# A nanobody on the strands of an RNase H-like domain

The surface this nanobody covered was a set of β-strands and their neighbouring loops, where tyrosines and aliphatic side chains lay among serines and exposed backbone groups. It belonged to a reverse transcriptase RNase H-like domain-containing protein from lamiids. All the structures and binding outcomes here came from computational prediction, not experiment.

Target: MKPPVLVAPVPGRPLILYVAAQERSIGILFAQKNDEGKENALYYLSRTMMPNELKYSPIEKLCLALIFSIQKLKHYFQSHSIHLVSKANPLKYVMEKPVL

Starting nanobody: EVQLVESGGGLVQPGGSLRLSCAASDYTSSIYAMGWYRQAPGKGREFVAAIDRGGNTFYADSVKGRFTISRDNSKNTVYLQMNSLRAEDTAVYYCAAGENGWGLFKYWGQGTQVTVSS

Modelled complex:
Amino acid sequence: MKPPVLVAPVPGRPLILYVAAQERSIGILFAQKNDEGKENALYYLSRTMMPNELKYSPIEKLCLALIFSIQKLKHYFQSHSIHLVSKANPLKYVMEKPVL
Amino acid sequence: EVQLVESGGGLVQPGGSLRLSCAASDYTSSIYAMGWYRQAPGKGREFVAAIDRGGNTFYADSVKGRFTISRDNSKNTVYLQMNSLRAEDTAVYYCAAGENGWGLFKYWGQGTQVTVSS
């Protein structure tokens, strides 16, 4: 049993973006449901925060994770619907705050 | 090359618990994410849970609230605590790891069988 190669995202099917943050790090998991409705994780991102980012509030750290994912995975955001999963709603905060 | 060895699988009754372990070897300090996938007979492999180097955790909807992923501070072992097990959790569970700060889960273990049956 050798490692399976994860398949490319299925066109026309929504992608699921999980964002999370800890005190010193942000994390992202990018997934899509298969034909059985089961989630298949496609990509992860993990980044240590820079010193100036450590002072961000918890919601600002989630916004950082969201912005970072958009920058890294822009082509997926342009070609698929994205369903965001997060403990708080960073979309509202990011749209109102240019600092991120 | 990263080597992953799973353990802790077995037969358990519905409602029971199991704890899976995955030990990584032959790795550099750049293991950034580890996680668990599972595959039932005749089905595609599905994501279960992941944890990154910074402690961020992610769970598939089907296991959220029942399973907990954790990582040893020594950085070479990941655990999956599986509670409230159901028949549909029956599968081979695979450990997976990603070496870089982003990308695919590139390395995979051989799998450990979990069977939930009365």

Numbering runs sequentially along each chain, without an antibody scheme. Each trial was built on the baseline, meaning the best design up to that point.

## CDR3 along the target's Tyr44 strand

The first trial changed glycine 98 to glutamine, at a CDR3 position that only grazed the target's Tyr44. With this swap made, predicted binding was far poorer. The variant had no reliable placement on the target, so its contacts could not be read. The loop may have needed glycine's small size or flexibility there.

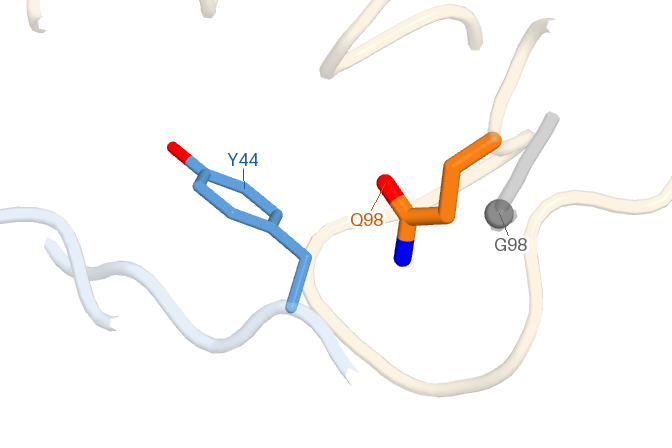
Glycine 98 to glutamine near target Tyr44, with the old side chain gray, the new one orange and target residues blue. Dashes in these pictures mark polar contacts in a single prediction; a bond that most other predictions lack is treated as absent in the text.

Next came asparagine 100 to tyrosine, where the binder's backbone had hydrogen-bonded to target Tyr44. The modelled complex seemed much more loosely bound, and its arrangement was uncertain. A bulky ring may have kept the loop from approaching the strand.

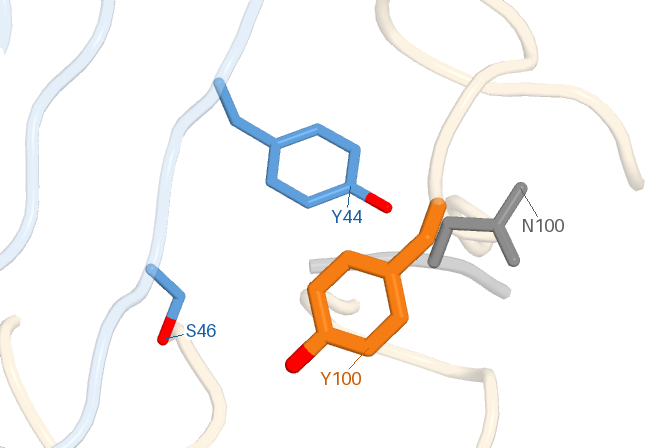
Asparagine 100 to tyrosine, overlaid on the earlier pose beside target Tyr44 and Ser46.

Leucine 104 to glycine removed a side chain that had rested against the target's Leu6 and Tyr43. This variant showed reduced predicted binding and no dependable docking position. Glycine plausibly gave up contact while making the loop floppier.

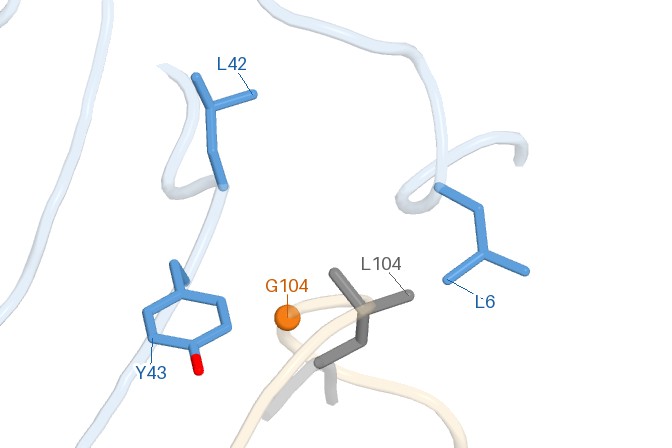
Leucine 104 to glycine, with target Leu6, Leu42 and Tyr43.

## CDR2 on the sheet, and the CDR3 backbone

Phenylalanine 58 to leucine altered a CDR2 residue that had spread across the target's Tyr18, Ala20, Gly27, Ile28 and Leu29. The binder was predicted to underperform the baseline badly, and could not be placed with confidence. Leucine is also hydrophobic, but probably could not cover this patch as a flat ring did.

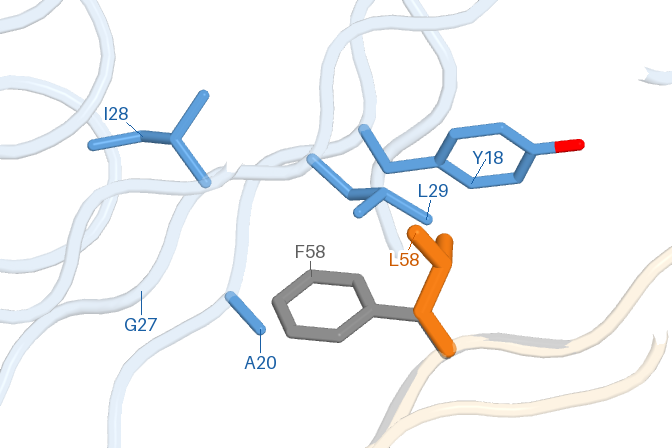
Phenylalanine 58 to leucine, overlaid on the earlier pose at target Tyr18, Ala20, Gly27, Ile28 and Leu29.

The following trial paired glycine 55 to arginine with glycine 101 to arginine. Their backbones had hydrogen-bonded to the target's Gln22 and Ser46, respectively. With both swaps made, binding was likely to be far poorer. No trustworthy pose emerged. Long, positive side chains could have disturbed either contact, and neither swap could be blamed individually.

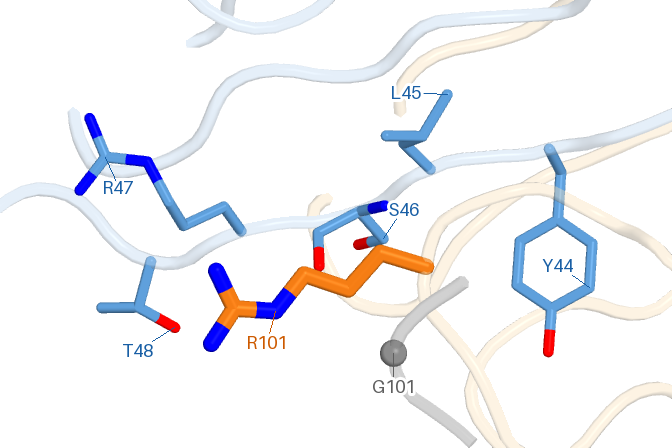
Glycine 101 to arginine, overlaid on the earlier pose along target Tyr44 to Thr48.

Asparagine 56 to tryptophan replaced a well-connected residue. Asn56 had nestled against the target's Ala20, Ala21 and Gly27, hydrogen-bonding to Ser25 and the backbone of Ala21 and Gln22. With tryptophan, the predicted complex seemed far looser and had no settled geometry. An indole was probably too large, and could not reproduce the amide's bonds.

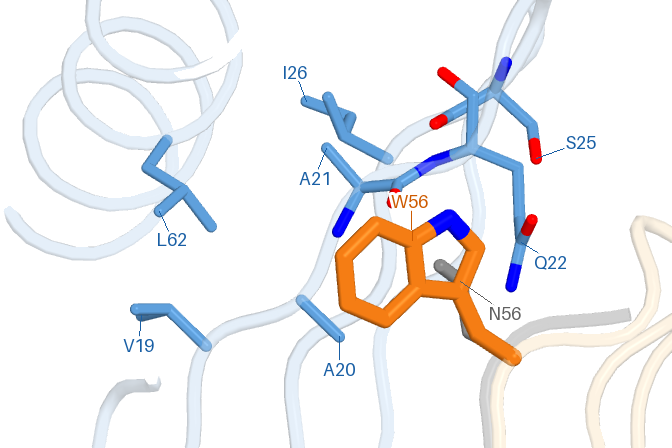
Asparagine 56 to tryptophan, overlaid on the earlier pose near target Ala20, Ala21, Gln22 and Ser25.

Asparagine 56 to threonine put a small polar residue into the same network. The variant showed sharply reduced binding in the model, again with uncertain placement. Polarity alone was apparently insufficient, since threonine is shorter and offers only a hydroxyl.

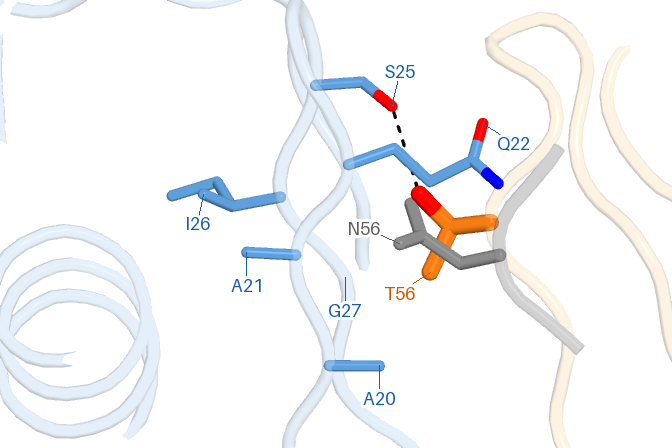
Threonine replacing asparagine 56, with target Ala20, Ala21, Gln22 and Ser25.

In CDR3, glycine 103 to serine changed a residue that had paired backbone to backbone with target Tyr44. This binder was expected to underperform the baseline, and its position was unresolved. Even a small side chain may have hindered the conformation needed for pairing.

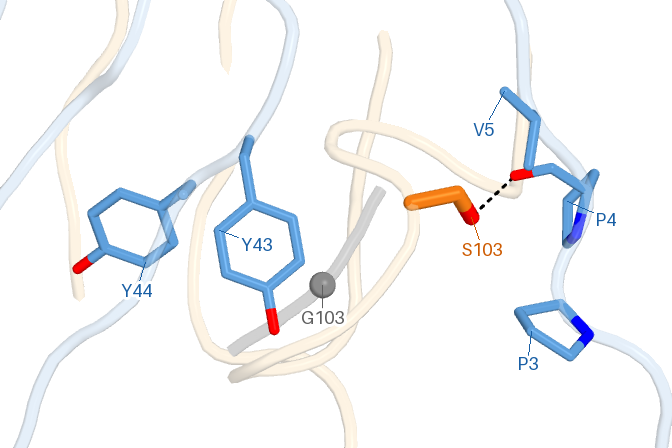
Glycine 103 to serine, with target Pro4, Val5, Tyr43 and Tyr44.

Asparagine 56 to serine returned to the bonds with the target's Ala21, Gln22 and Ser25. With this swap made, predicted binding was much poorer, and no convincing pose was found. Larger and smaller replacements had now both fallen short, suggesting that the site needed asparagine's reach and its combination of donor and acceptor.

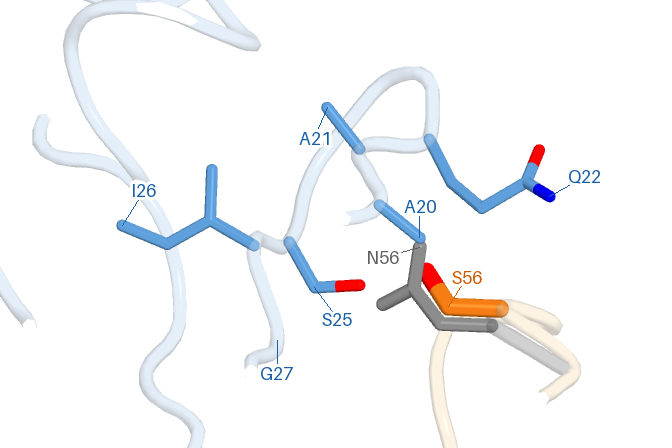
Asparagine 56 to serine among target Ala20, Ala21, Gln22 and Ser25.

## The middle of CDR3 and the CDR2 turn

Glycine 101 to aspartate came together with tryptophan 102 to glycine. Gly101 had shared a backbone hydrogen bond with target Ser46, while Trp102 had leaned on target Leu45 and Lys72. The modelled complex seemed more tightly bound, and this design became the baseline.

Asp101 kept the backbone bond, while Gly102 only skimmed the target's Tyr43 to Leu45. The binder's Gly55 lost its bond to target Gln22, and its Tyr94 lost contact with target Met1. Fewer contacts did not explain the gain. The loop may have settled more easily, but neither swap was tested alone.

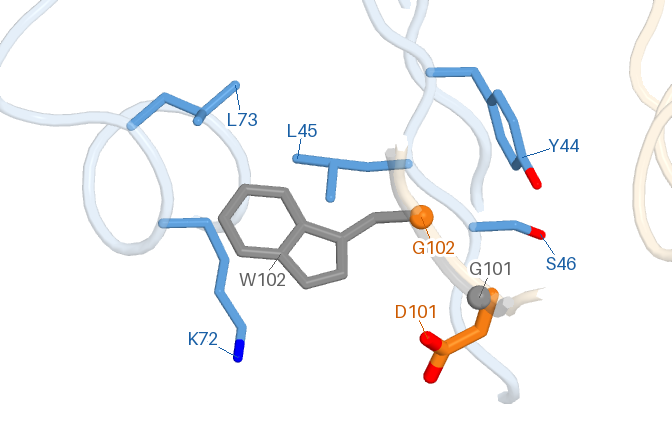
Glycine 101 to aspartate and tryptophan 102 to glycine, with target Tyr44, Leu45, Ser46 and Lys72.

Leucine 104 to proline changed a residue that now lay against target Leu6. The variant showed essentially unchanged predicted binding and was not kept. Proline preserved that contact, suggesting that leucine's full length was dispensable.

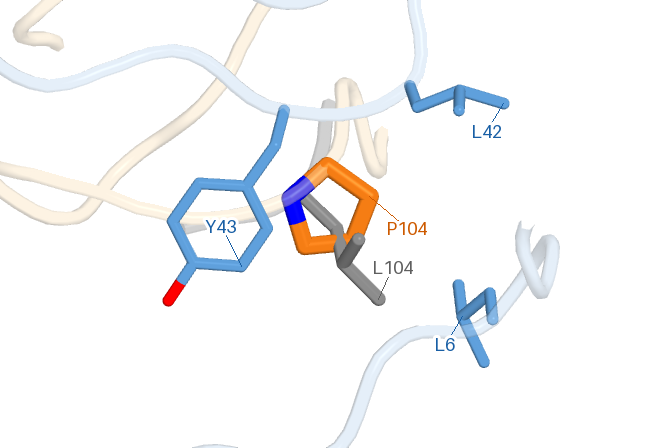
Leucine 104 to proline beside target Leu6, Leu42 and Tyr43.

Glycine 54 to aspartate added a side chain where CDR2 had just brushed the target's Gln22 and Ser25. The binder was predicted to fall far below the baseline. Asp54 pressed against Ser25 and Gly55 regained its bond to Gln22, but the binder's Asn56 lost contact with target Ala21 and Gly27, as did its Asp52 with target Ser46. The added bulk seemed to displace its neighbours.

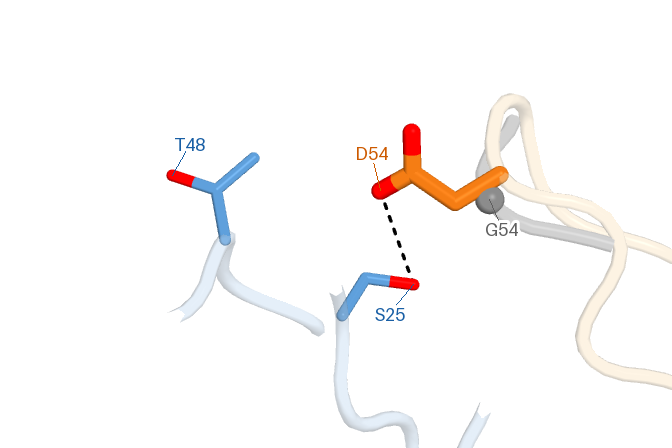
Glycine 54 to aspartate, with target Ser25 and Thr48.

Glycine 54 to lysine put the opposite charge at that same light contact. With this swap made, binding was also likely to be far poorer. Lys54 met target Ser25, and the binder's Tyr32 and Gly55 gained hydrogen bonds. However, its Asn56 lost the bond to target Ala21, while Asp52 and Phe47 lost contact with target Ser46 and Asn40, respectively. Similar outcomes for both charges pointed to crowding or a backbone that needed glycine.

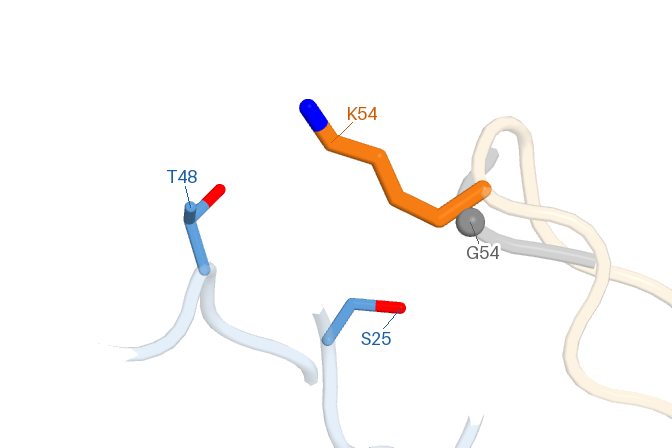
Glycine 54 to lysine, with target Ser25 and Thr48.

Leucine 104 to serine revisited the contact with target Leu6. The predicted complex seemed more tightly bound, and the swap joined the baseline. Serine still touched Leu6, so the contacts gave no clear reason. Alongside glycine (tested in the starting design) and proline, this suggested that some side chain helped, but it need not be large or hydrophobic.

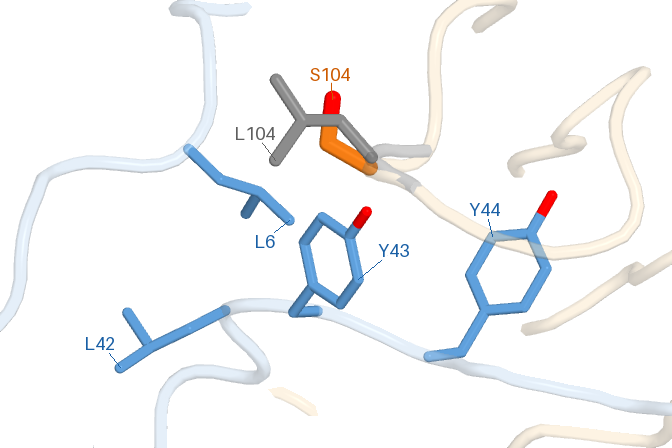
Leucine 104 to serine near target Leu6, Leu42, Tyr43 and Tyr44.

## CDR1 and the loops around Tyr44

Alanine 33 to leucine enlarged a CDR1 residue that had touched target Tyr44. This variant showed improved predicted binding and became the baseline. Leu33 stayed on the ring, probably covering it more fully. The binder's Asp52 traded contact with target Ser46 for a hydrogen bond to Tyr44, and its Tyr37 gained one to target Asn40. Its Phe47 shifted contact from target Asn40 and Ala41 to Glu39.

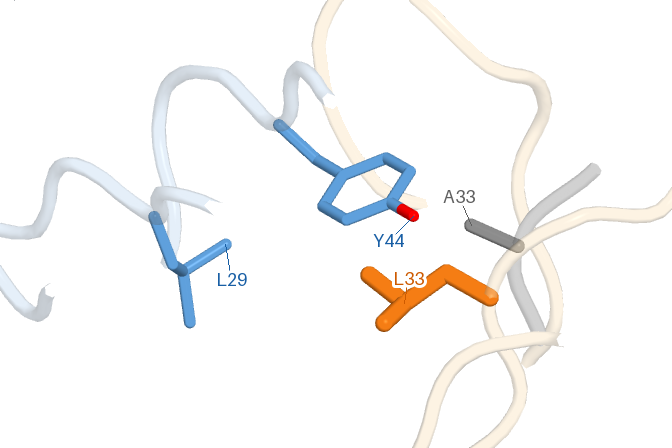
Alanine 33 to leucine, with target Leu29 and Tyr44.

Glycine 103 to tryptophan again changed the backbone partner of target Tyr44. The binder was expected to underperform the baseline. Trp103 reached target Leu6, but the backbone bond passed to Gly102, and the binder's Asn100 and Ser104 lost packing against target Ser46 and Leu42, respectively. As with serine, a side chain here seemed to disturb the loop's fit.

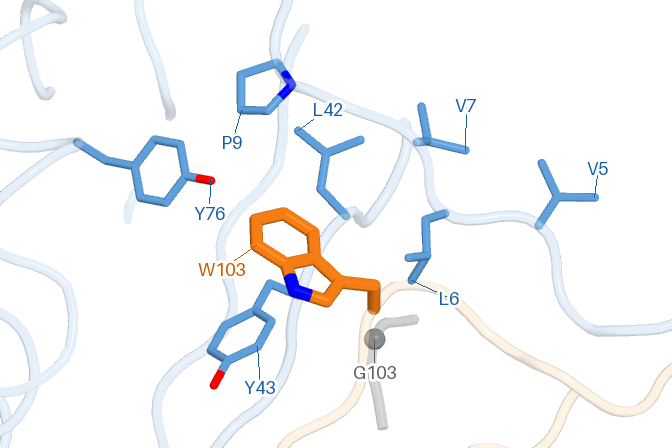
Glycine 103 to tryptophan, with target Leu6, Leu42, Tyr43 and Tyr76.

Asparagine 56 to serine was then combined with asparagine 100 to glycine. Asn56 had held its network at the target's Ala20 to Ser25, while Asn100 now touched Tyr44 and hydrogen-bonded to Ser46. With both swaps made, predicted binding was far poorer.

Both new residues made only faint contact. The binder's Asp101 also lost its bonds to target Tyr43 and Tyr44, and Ser104 its bond to target Ala41. Ser56 alone had been costly earlier, so the share due to Gly100 was unclear.

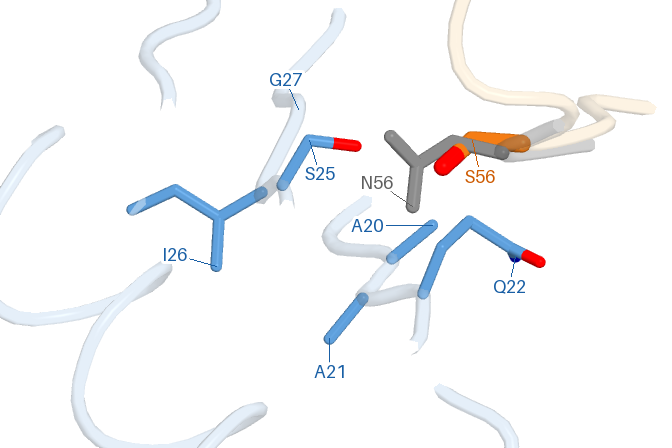
The asparagine 56 to serine swap, with target Ala20, Ala21, Gln22 and Ser25.

Glycine 102 to tyrosine put a ring where the binder had scarcely reached target Tyr44. The modelled complex seemed more loosely bound. Tyr102 only grazed the target's Met1 and Tyr43 to Leu45. The binder's Asp101 gained a backbone bond to target Ser46, but Asn100 lost its bonds there and its packing on Tyr44. The ring apparently rearranged the loop for little return.

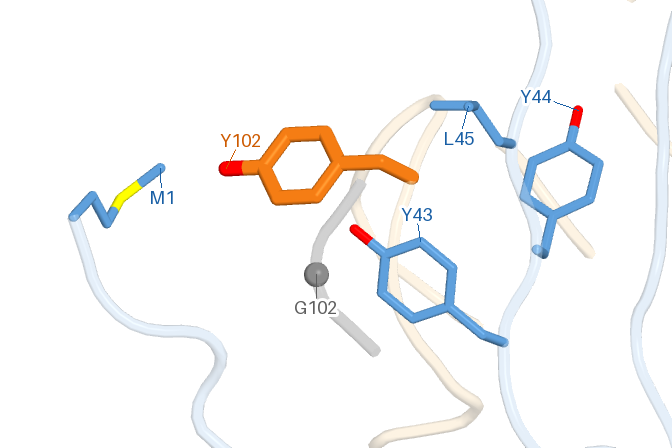
Glycine 102 to tyrosine, with the old binder overlaid on the new pose near target Met1, Tyr43, Tyr44 and Leu45.

## The whole interface

The best design carried alanine 33 to leucine, glycine 101 to aspartate, tryptophan 102 to glycine and leucine 104 to serine. It was predicted to bind far better than the starting nanobody, with a confidently modelled interface.

Final nanobody: EVQLVESGGGLVQPGGSLRLSCAASDYTSSIYLMGWYRQAPGKGREFVAAIDRGGNTFYADSVKGRFTISRDNSKNTVYLQMNSLRAEDTAVYYCAAGENDGGSFKYWGQGTQVTVSS

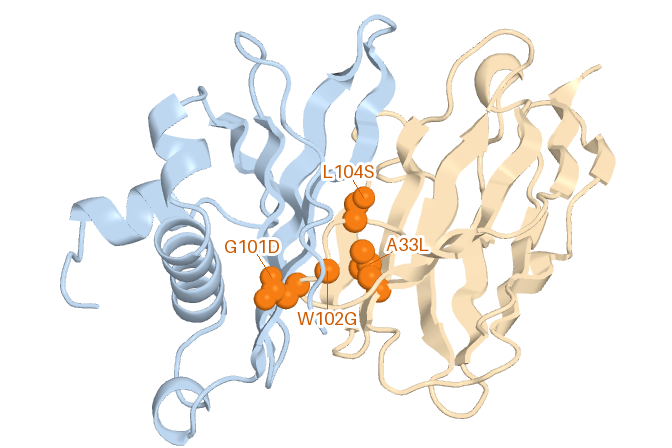
The final complex, with the target pale blue, the binder pale orange and the changed side chains as orange spheres.

The predictions favored surrounding target Tyr44, with the binder's Leu33 against its ring and Asp52 hydrogen-bonded to it. On the neighbouring strands they favored an aromatic at binder position 58, over target Tyr18 and Leu29, and asparagine at 56 for target Ala21, Gln22 and Ser25. The framework's Tyr37, Glu46 and Phe47 engaged target Lys38 to Ala41, though they were never varied.

In CDR3, the predictions favored small and polar residues lying along the target strand: Asn100 bonded to Ser46, Asp101 to Tyr43 and Tyr44, and Ser104 to the backbone of Ala41, with glycines at 102 and 103. The swaps to avoid were those that replaced Asn56, shrank Phe58, added side chains at 54, 98 or 103, or put an aromatic ring at 100 or 102.